Client: How does a binder grip a helical surface where greasy side chains lie right beside charged ones? My target is a DUF5133 domain-containing protein from an unclassified Streptomyces, and my binder is a nanobody.

Target sequence: MITPPPQTLRALLARYAEACVRMLEADTAARRRVVQDTAYTLCVATGTCDIKDALAEADRLLAEGRSDASVRRPGAGRDQAGQTLVA

Starting nanobody: QVQLVESGGGLVQAGDSLRLSCAASGRTLSLVAMGWFRQAPGKERERVASIFFAGGITDYADSVKGRFTISRDNAKRTLYLQMNTLKPEDTAVYYCAALTASYKPYWGQGTQVTVSS

Consultant: It has to cover the leucines, alanines and valines while leaving nearby charges either a partner or access to water. The structures here are computed, and every effect on binding is a judgement drawn from a prediction model's rating of the interface, with nothing measured. Numbering runs sequentially along each chain, without an antibody scheme.

Client: What happens with F52R+L99I, in the nanobody's CDR2 and CDR3 loops?

Consultant: It ranks far worse, so the starting sequence remains the working design. Binder F52 originally rests against target Y16, A17 and L55, and binder L99 against target C20 and L24. The mutant has no reliable predicted placement. Pushing a charge into that nonpolar patch is a plausible cause, although L99I may contribute.

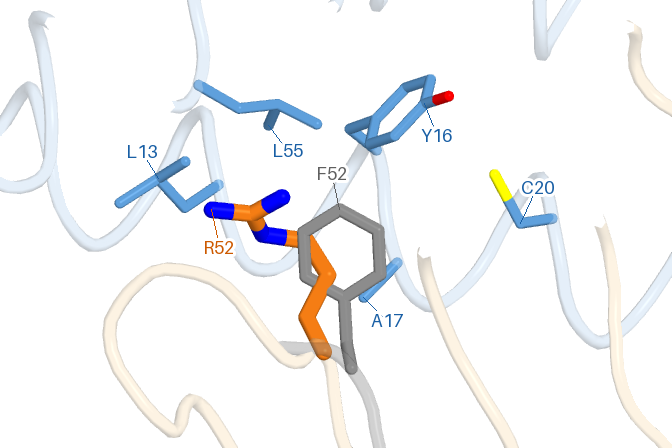
F52R beside target L13, Y16, A17, C20 and L55, with the old side chain gray, the new one orange and target residues blue. Each close-up shows one of several predicted models, with close polar atoms joined by dashes; the discussion ignores those that don't recur across predictions.

Client: And L29Q, in CDR1?

Consultant: The ranking hardly moves, and the mutation is dropped. The leucine has no stable contact, and glutamine only grazes target K52. Binder L99 loses target L24, with little apparent consequence.

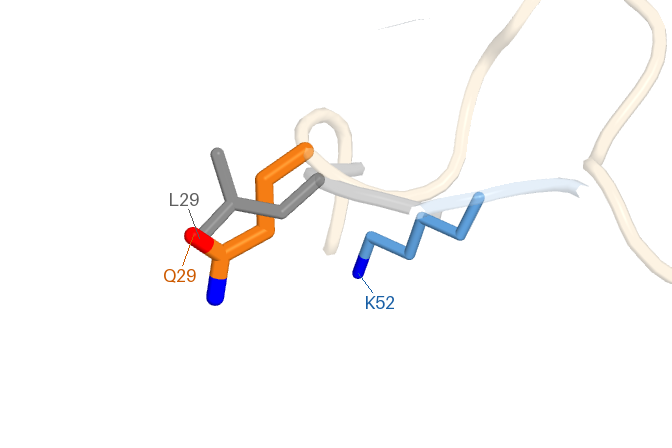
L29Q near target K52.

Client: What about G55V+G56S, replacing neighbouring glycines in CDR2?

Consultant: The modelled interaction gets stronger, and both enter the working design. Binder G55 has a backbone hydrogen bond to target D59, whereas valine leans on target L13. Position 56 makes no lasting contact either way. The nanobody also shifts: its R47 gains a salt bridge to target E18 and its Y103 a hydrogen bond to target Y16, while its V32 leaves target L55. The new hydrophobic contact may help, but so may a less flexible loop or the shift itself.

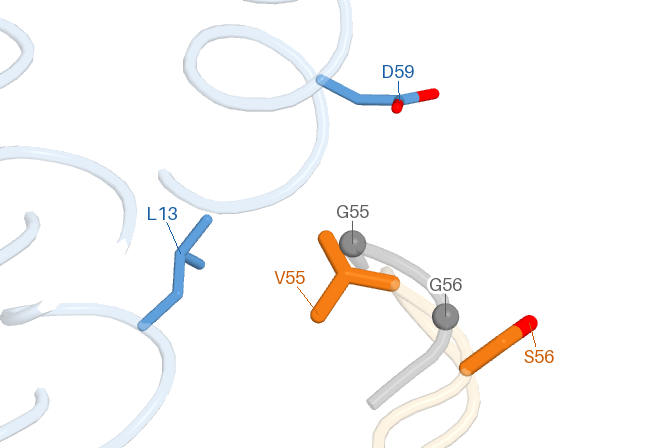
G55V+G56S with target L13 and D59.

Client: How does I57L fare, in the same loop?

Consultant: It ranks worse and is set aside. Isoleucine lies against target L13 and A17, while leucine meets target A14 instead. The newly gained salt bridge and hydrogen bond disappear, though binder V32 recovers target L55. These side chains are equal in size, so branching seems to matter in this setting.

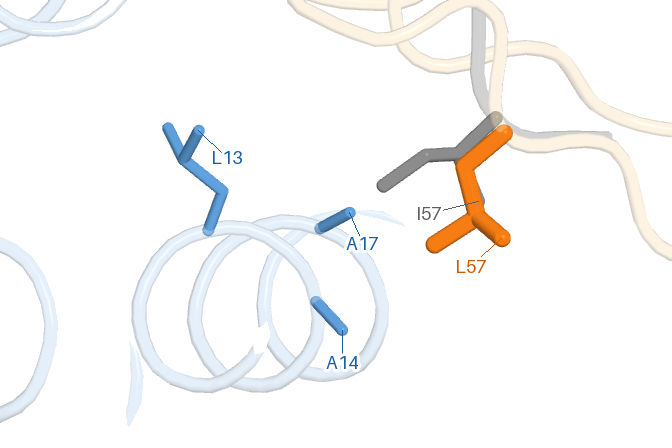
I57L with target L13, A14 and A17.

Client: What does L29D+F52L do across CDR1 and CDR2?

Consultant: This round ranks far better and becomes the working design. Binder D29 makes a backbone hydrogen bond to target K52, where leucine had no steady partner. Binder L52 keeps the phenylalanine's contacts with target Y16, A17 and L55. Binder V32, A101 and Y103 gain packing against target L55, K52 and R32 respectively, although binder I57 loses target A17 and the hydrogen bond to target Y16 goes. A smaller residue at 52 may let the loops settle closer, but the two mutations share the credit.

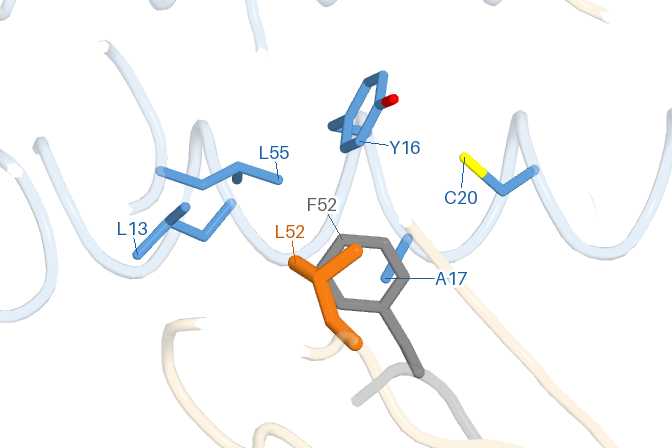
F52L among target L13, Y16, A17, C20 and L55.

Client: And S56G+Y103N, in CDR2 and CDR3?

Consultant: The modelled interaction is essentially unchanged, so neither is kept. Binder position 56 still has no regular partner. Tyrosine at 103 lies along target R32, V35 and Q36, and asparagine replaces that packing with a backbone hydrogen bond to R32. The ring therefore looks dispensable.

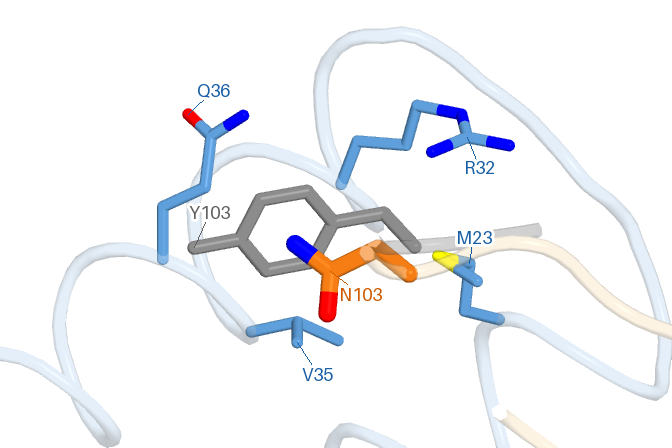
Y103N with target M23, R32, V35 and Q36.

Client: What comes of S30D+L99Y, in CDR1 and CDR3?

Consultant: A worse ranking, and the working design stands. Binder position 30 skims target K52 before and after. Tyrosine at 99 keeps the leucine's contacts with target C20, M23 and L24 and adds V35, but binder Y103 loses its packing on target R32. The larger ring may crowd CDR3, though the added aspartate cannot be excluded as a cause.

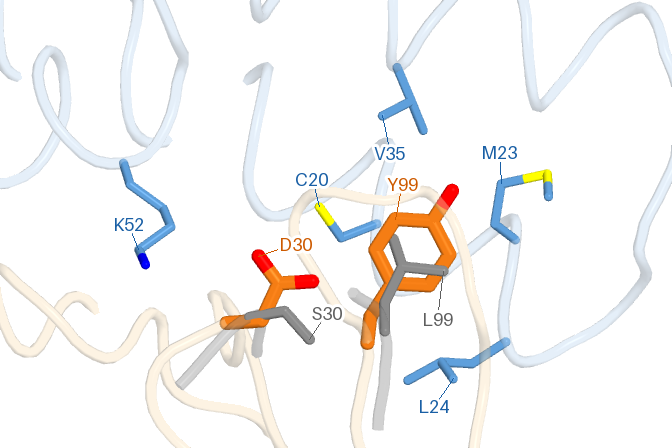
S30D+L99Y with target C20, M23, L24, V35 and K52.

Client: What about A33F by itself, in CDR1?

Consultant: It ranks better and is carried forward. Alanine reaches only target C20, whereas phenylalanine spreads over A17, C20, V21 and L24, a nonpolar stripe along one helix. Covering that stripe probably outweighs the losses: binder L99 comes off target M23 and L24, and binder R47 trades its salt bridge with target E25 for a backbone hydrogen bond.

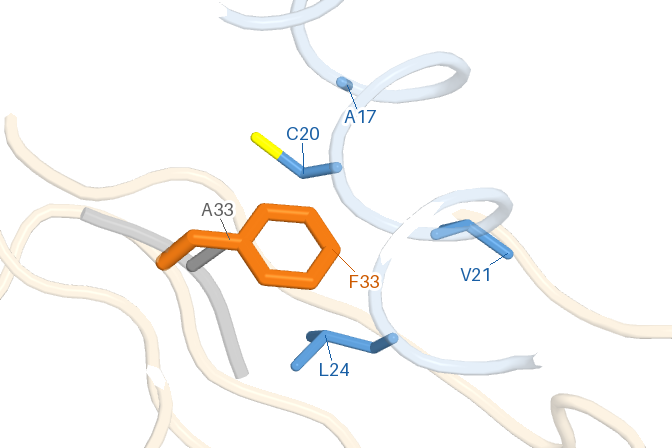
A33F with target A17, C20, V21 and L24.

Client: And A101W, in CDR3?

Consultant: The modelled interaction gets much weaker, so alanine stays. It only brushes target I51 and K52, while tryptophan presses on both and on L55. Meanwhile binder D29 loses its hydrogen bond to target K52, and binder V32 loses target K52 and L55. The bulky ring appears to win its contacts by displacing CDR1.

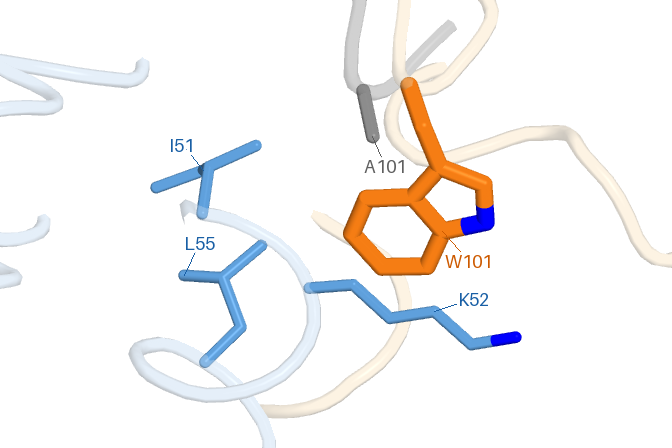
A101W with target I51, K52 and L55.

Client: How does D29E+S30R do, in CDR1?

Consultant: It ranks about level and is not adopted. Glutamate preserves the backbone hydrogen bond to target K52. Arginine forms a salt bridge with target D50, where serine merely grazed K52. An exposed ion pair may gain little over the same charges surrounded by water.

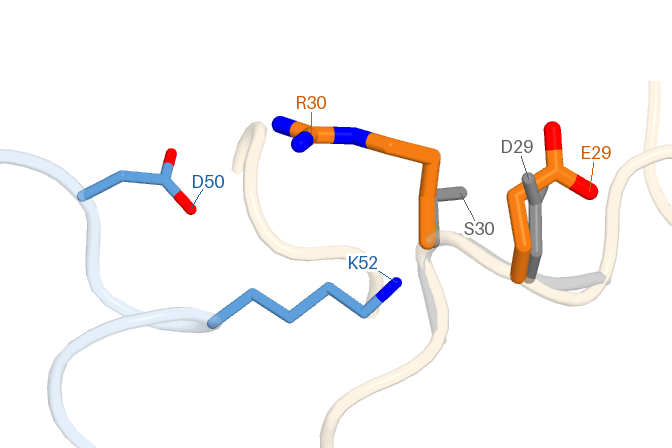
D29E+S30R with target D50 and K52.

Client: What about A98W+P105K, at either end of CDR3?

Consultant: That pair ranks worse and is discarded. Binder A98 lightly touches target L24, but tryptophan finds no stable contact. Proline at 105 sits on target M23; lysine adds L24 and a salt bridge with D27, yet also approaches the target's positive R32. Binder D29 and V32 lose their hold on target K52. Repulsion, the loss of proline's rigidity or tryptophan's bulk could each be responsible.

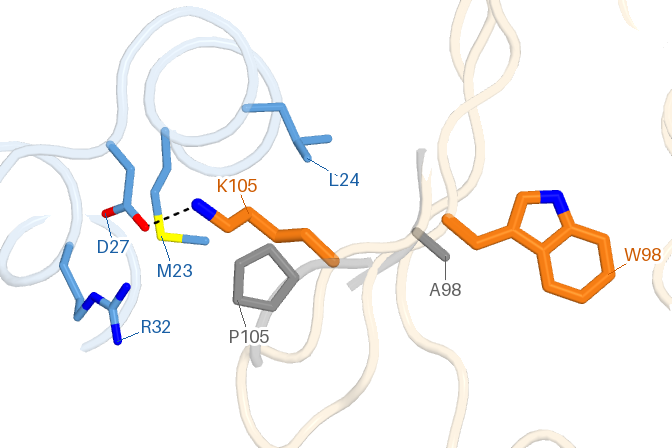
A98W+P105K with target M23, L24, D27 and R32.

Client: And V32A, in CDR1?

Consultant: There is no appreciable change in rank, and valine remains. It packs against target K52 and L55, while alanine just reaches Y16 and L55. Binder L99 picks up target M23, which may compensate, or the valine's packing may simply be worth little.

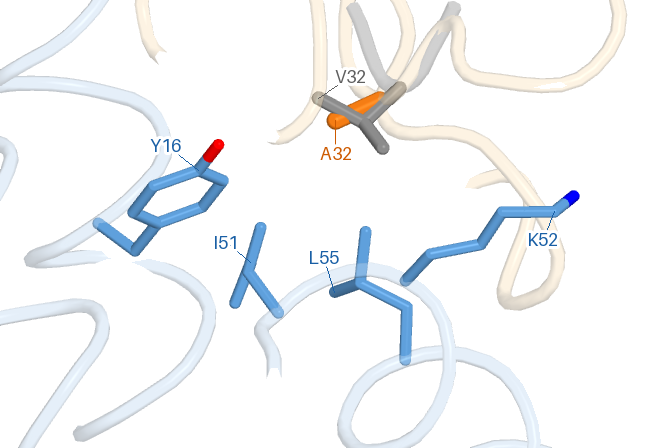
V32A with target Y16, I51, K52 and L55.

Client: What happens with L52D+Y103N, in CDR2 and CDR3?

Consultant: The modelled interaction weakens, leaving the working design as it is. Binder L52 nestles against target L13, Y16 and L55, and aspartate holds none of them. Asparagine at 103 keeps the backbone hydrogen bond to target R32 but gives up V35, Q36 and A39. Since Y103N is tolerated in an earlier pairing, suspicion falls on the charge at 52, which would be costly to bury.

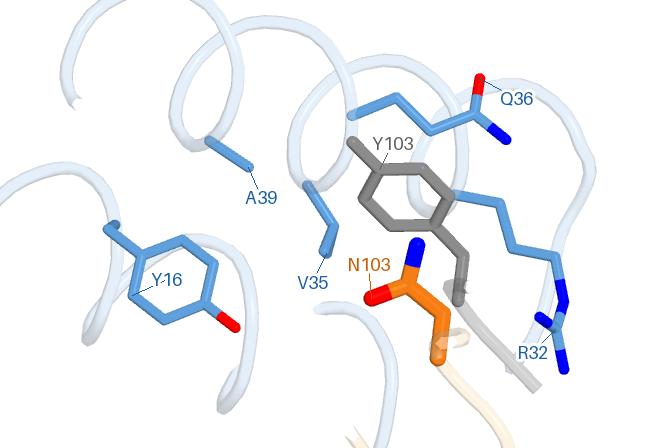
Y103N with target Y16, R32, V35, Q36 and A39.

Client: And F53W+A101V, in those same loops?

Consultant: It ranks far worse, and neither is retained. Binder F53 has a glancing contact with target L55 that tryptophan lacks. Valine at 101 bears on target I51, which alanine only brushes, and binder L52 loses target L55. Together with A101W, this suggests little room at 101, though F53W may share the blame.

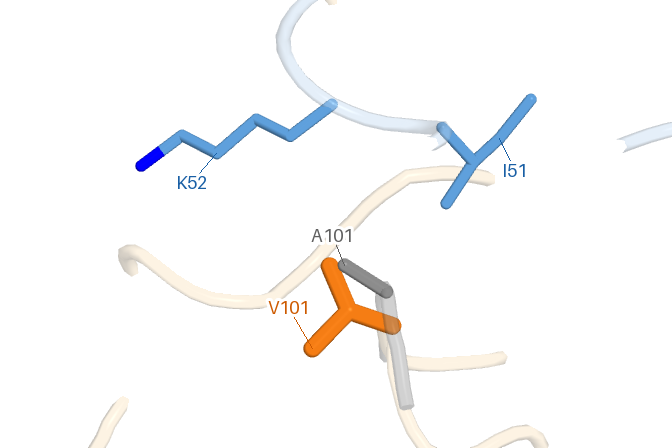
A101V with target I51 and K52.

Client: How about L52F+A54T, both in CDR2?

Consultant: The modelled interaction becomes far weaker, so the pair is dropped. Phenylalanine keeps the leucine's partners and adds target A17. Alanine at 54 sits against target L55, whereas threonine only skims L55, A56 and D59. Binder V55 also loses target L13 and A58. Extra bulk at either position may keep the loop from seating closely.

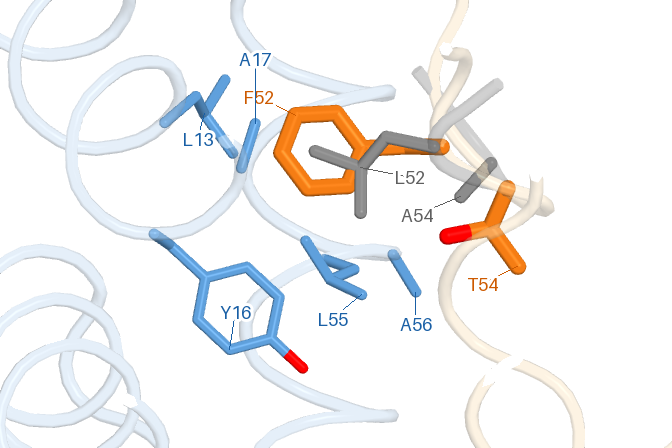
L52F+A54T with target L13, Y16, A17, L55 and A56.

Client: What does V32L+A54M give, in CDR1 and CDR2?

Consultant: It ranks worse and is not kept. Leucine at 32 adds target I51 to the valine's K52 and L55, and methionine at 54 adds target K52 to the alanine's L55. Binder R47 loses its backbone hydrogen bond to target E25, but the contacts do not clearly explain the decline.

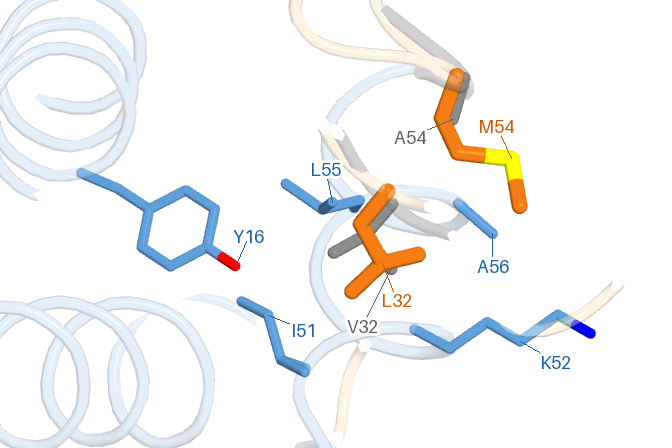
V32L+A54M with target Y16, I51, K52, L55 and A56.

Client: And F53L+I57L+Y103N, across CDR2 and CDR3?

Consultant: This combination ranks better, and all three join the working design. Binder position 53 loses its faint touch on target L55, and 57 rests on target L13 as before. Asparagine at 103 retains the backbone hydrogen bond to target R32 without the tyrosine's packing, while binder L99 gains target M23. Those changes offer no clear explanation. I57L ranks worse alone in an earlier design, so its effect may depend on its neighbours, or the other mutations may outweigh it.

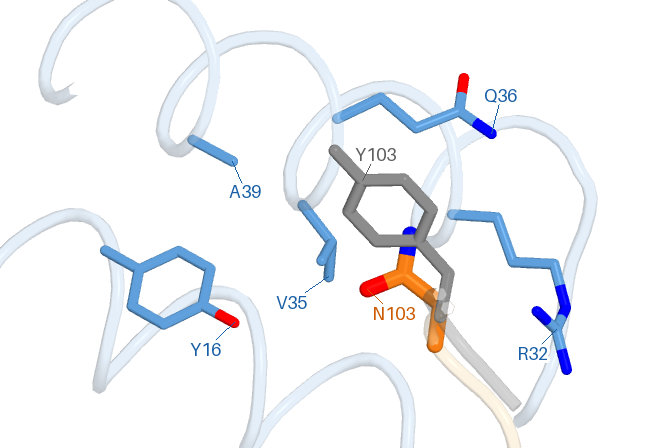
Y103N beside target Y16, R32, V35, Q36 and A39.

Client: What about S30F, in CDR1?

Consultant: The ranking stays much the same, and serine is retained. Either side chain only grazes target K52, so the ring seems to find nothing to cover. Binder F37 gains target V21 without evident benefit.

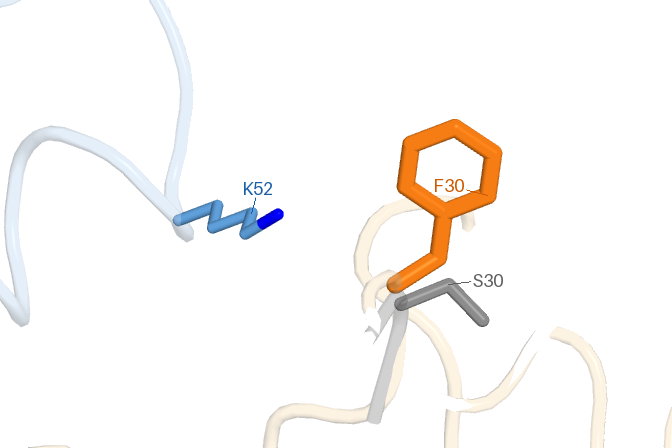
S30F near target K52.

Client: Which design comes out best overall?

Consultant: The one carrying L29D+A33F+F52L+F53L+G55V+G56S+I57L+Y103N. It ranks far better than the start, and its interface is predicted with confidence.

Final nanobody: QVQLVESGGGLVQAGDSLRLSCAASGRTDSLVFMGWFRQAPGKERERVASILLAVSLTDYADSVKGRFTISRDNAKRTLYLQMNTLKPEDTAVYYCAALTASNKPYWGQGTQVTVSS

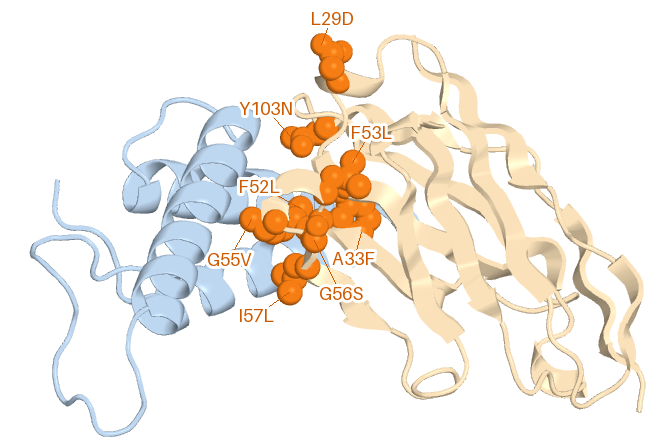
The whole final complex, with the target pale blue, the binder pale orange and side chains that differ from the start as orange spheres.

Client: So what does this target want from a binder?

Consultant: The predictions favor closely fitted hydrophobic cover for its helices. The clearest case is an aromatic ring at binder 33, over target A17, C20, V21 and L24. Combined mutations support leucine at binder 52, against target L13, Y16 and L55, and valine at binder 55, against target L13 and A58. Binder L57 also meets target L13, binder L99 covers target C20 and M23, and the nanobody's framework F37 and W107 cover target L24.

Around that patch, the favored design makes backbone hydrogen bonds from binder D29 to target K52 and from binder N103 to target R32, and other side chains can preserve both. Binder R47 pairs with target E18 and hydrogen bonds to E25. The binder's own D59 lies near target E18, a possible repulsion that remains untested.

The predictions argue against charge at binder 52 and against enlarging the alanines at 101 and 54, although only A101W is tested alone. Binder position 30 accepts arginine or phenylalanine with little gain. Extra contacts or a new salt bridge are no guarantee of a stronger modelled interaction, especially when neighbouring loops lose their hold.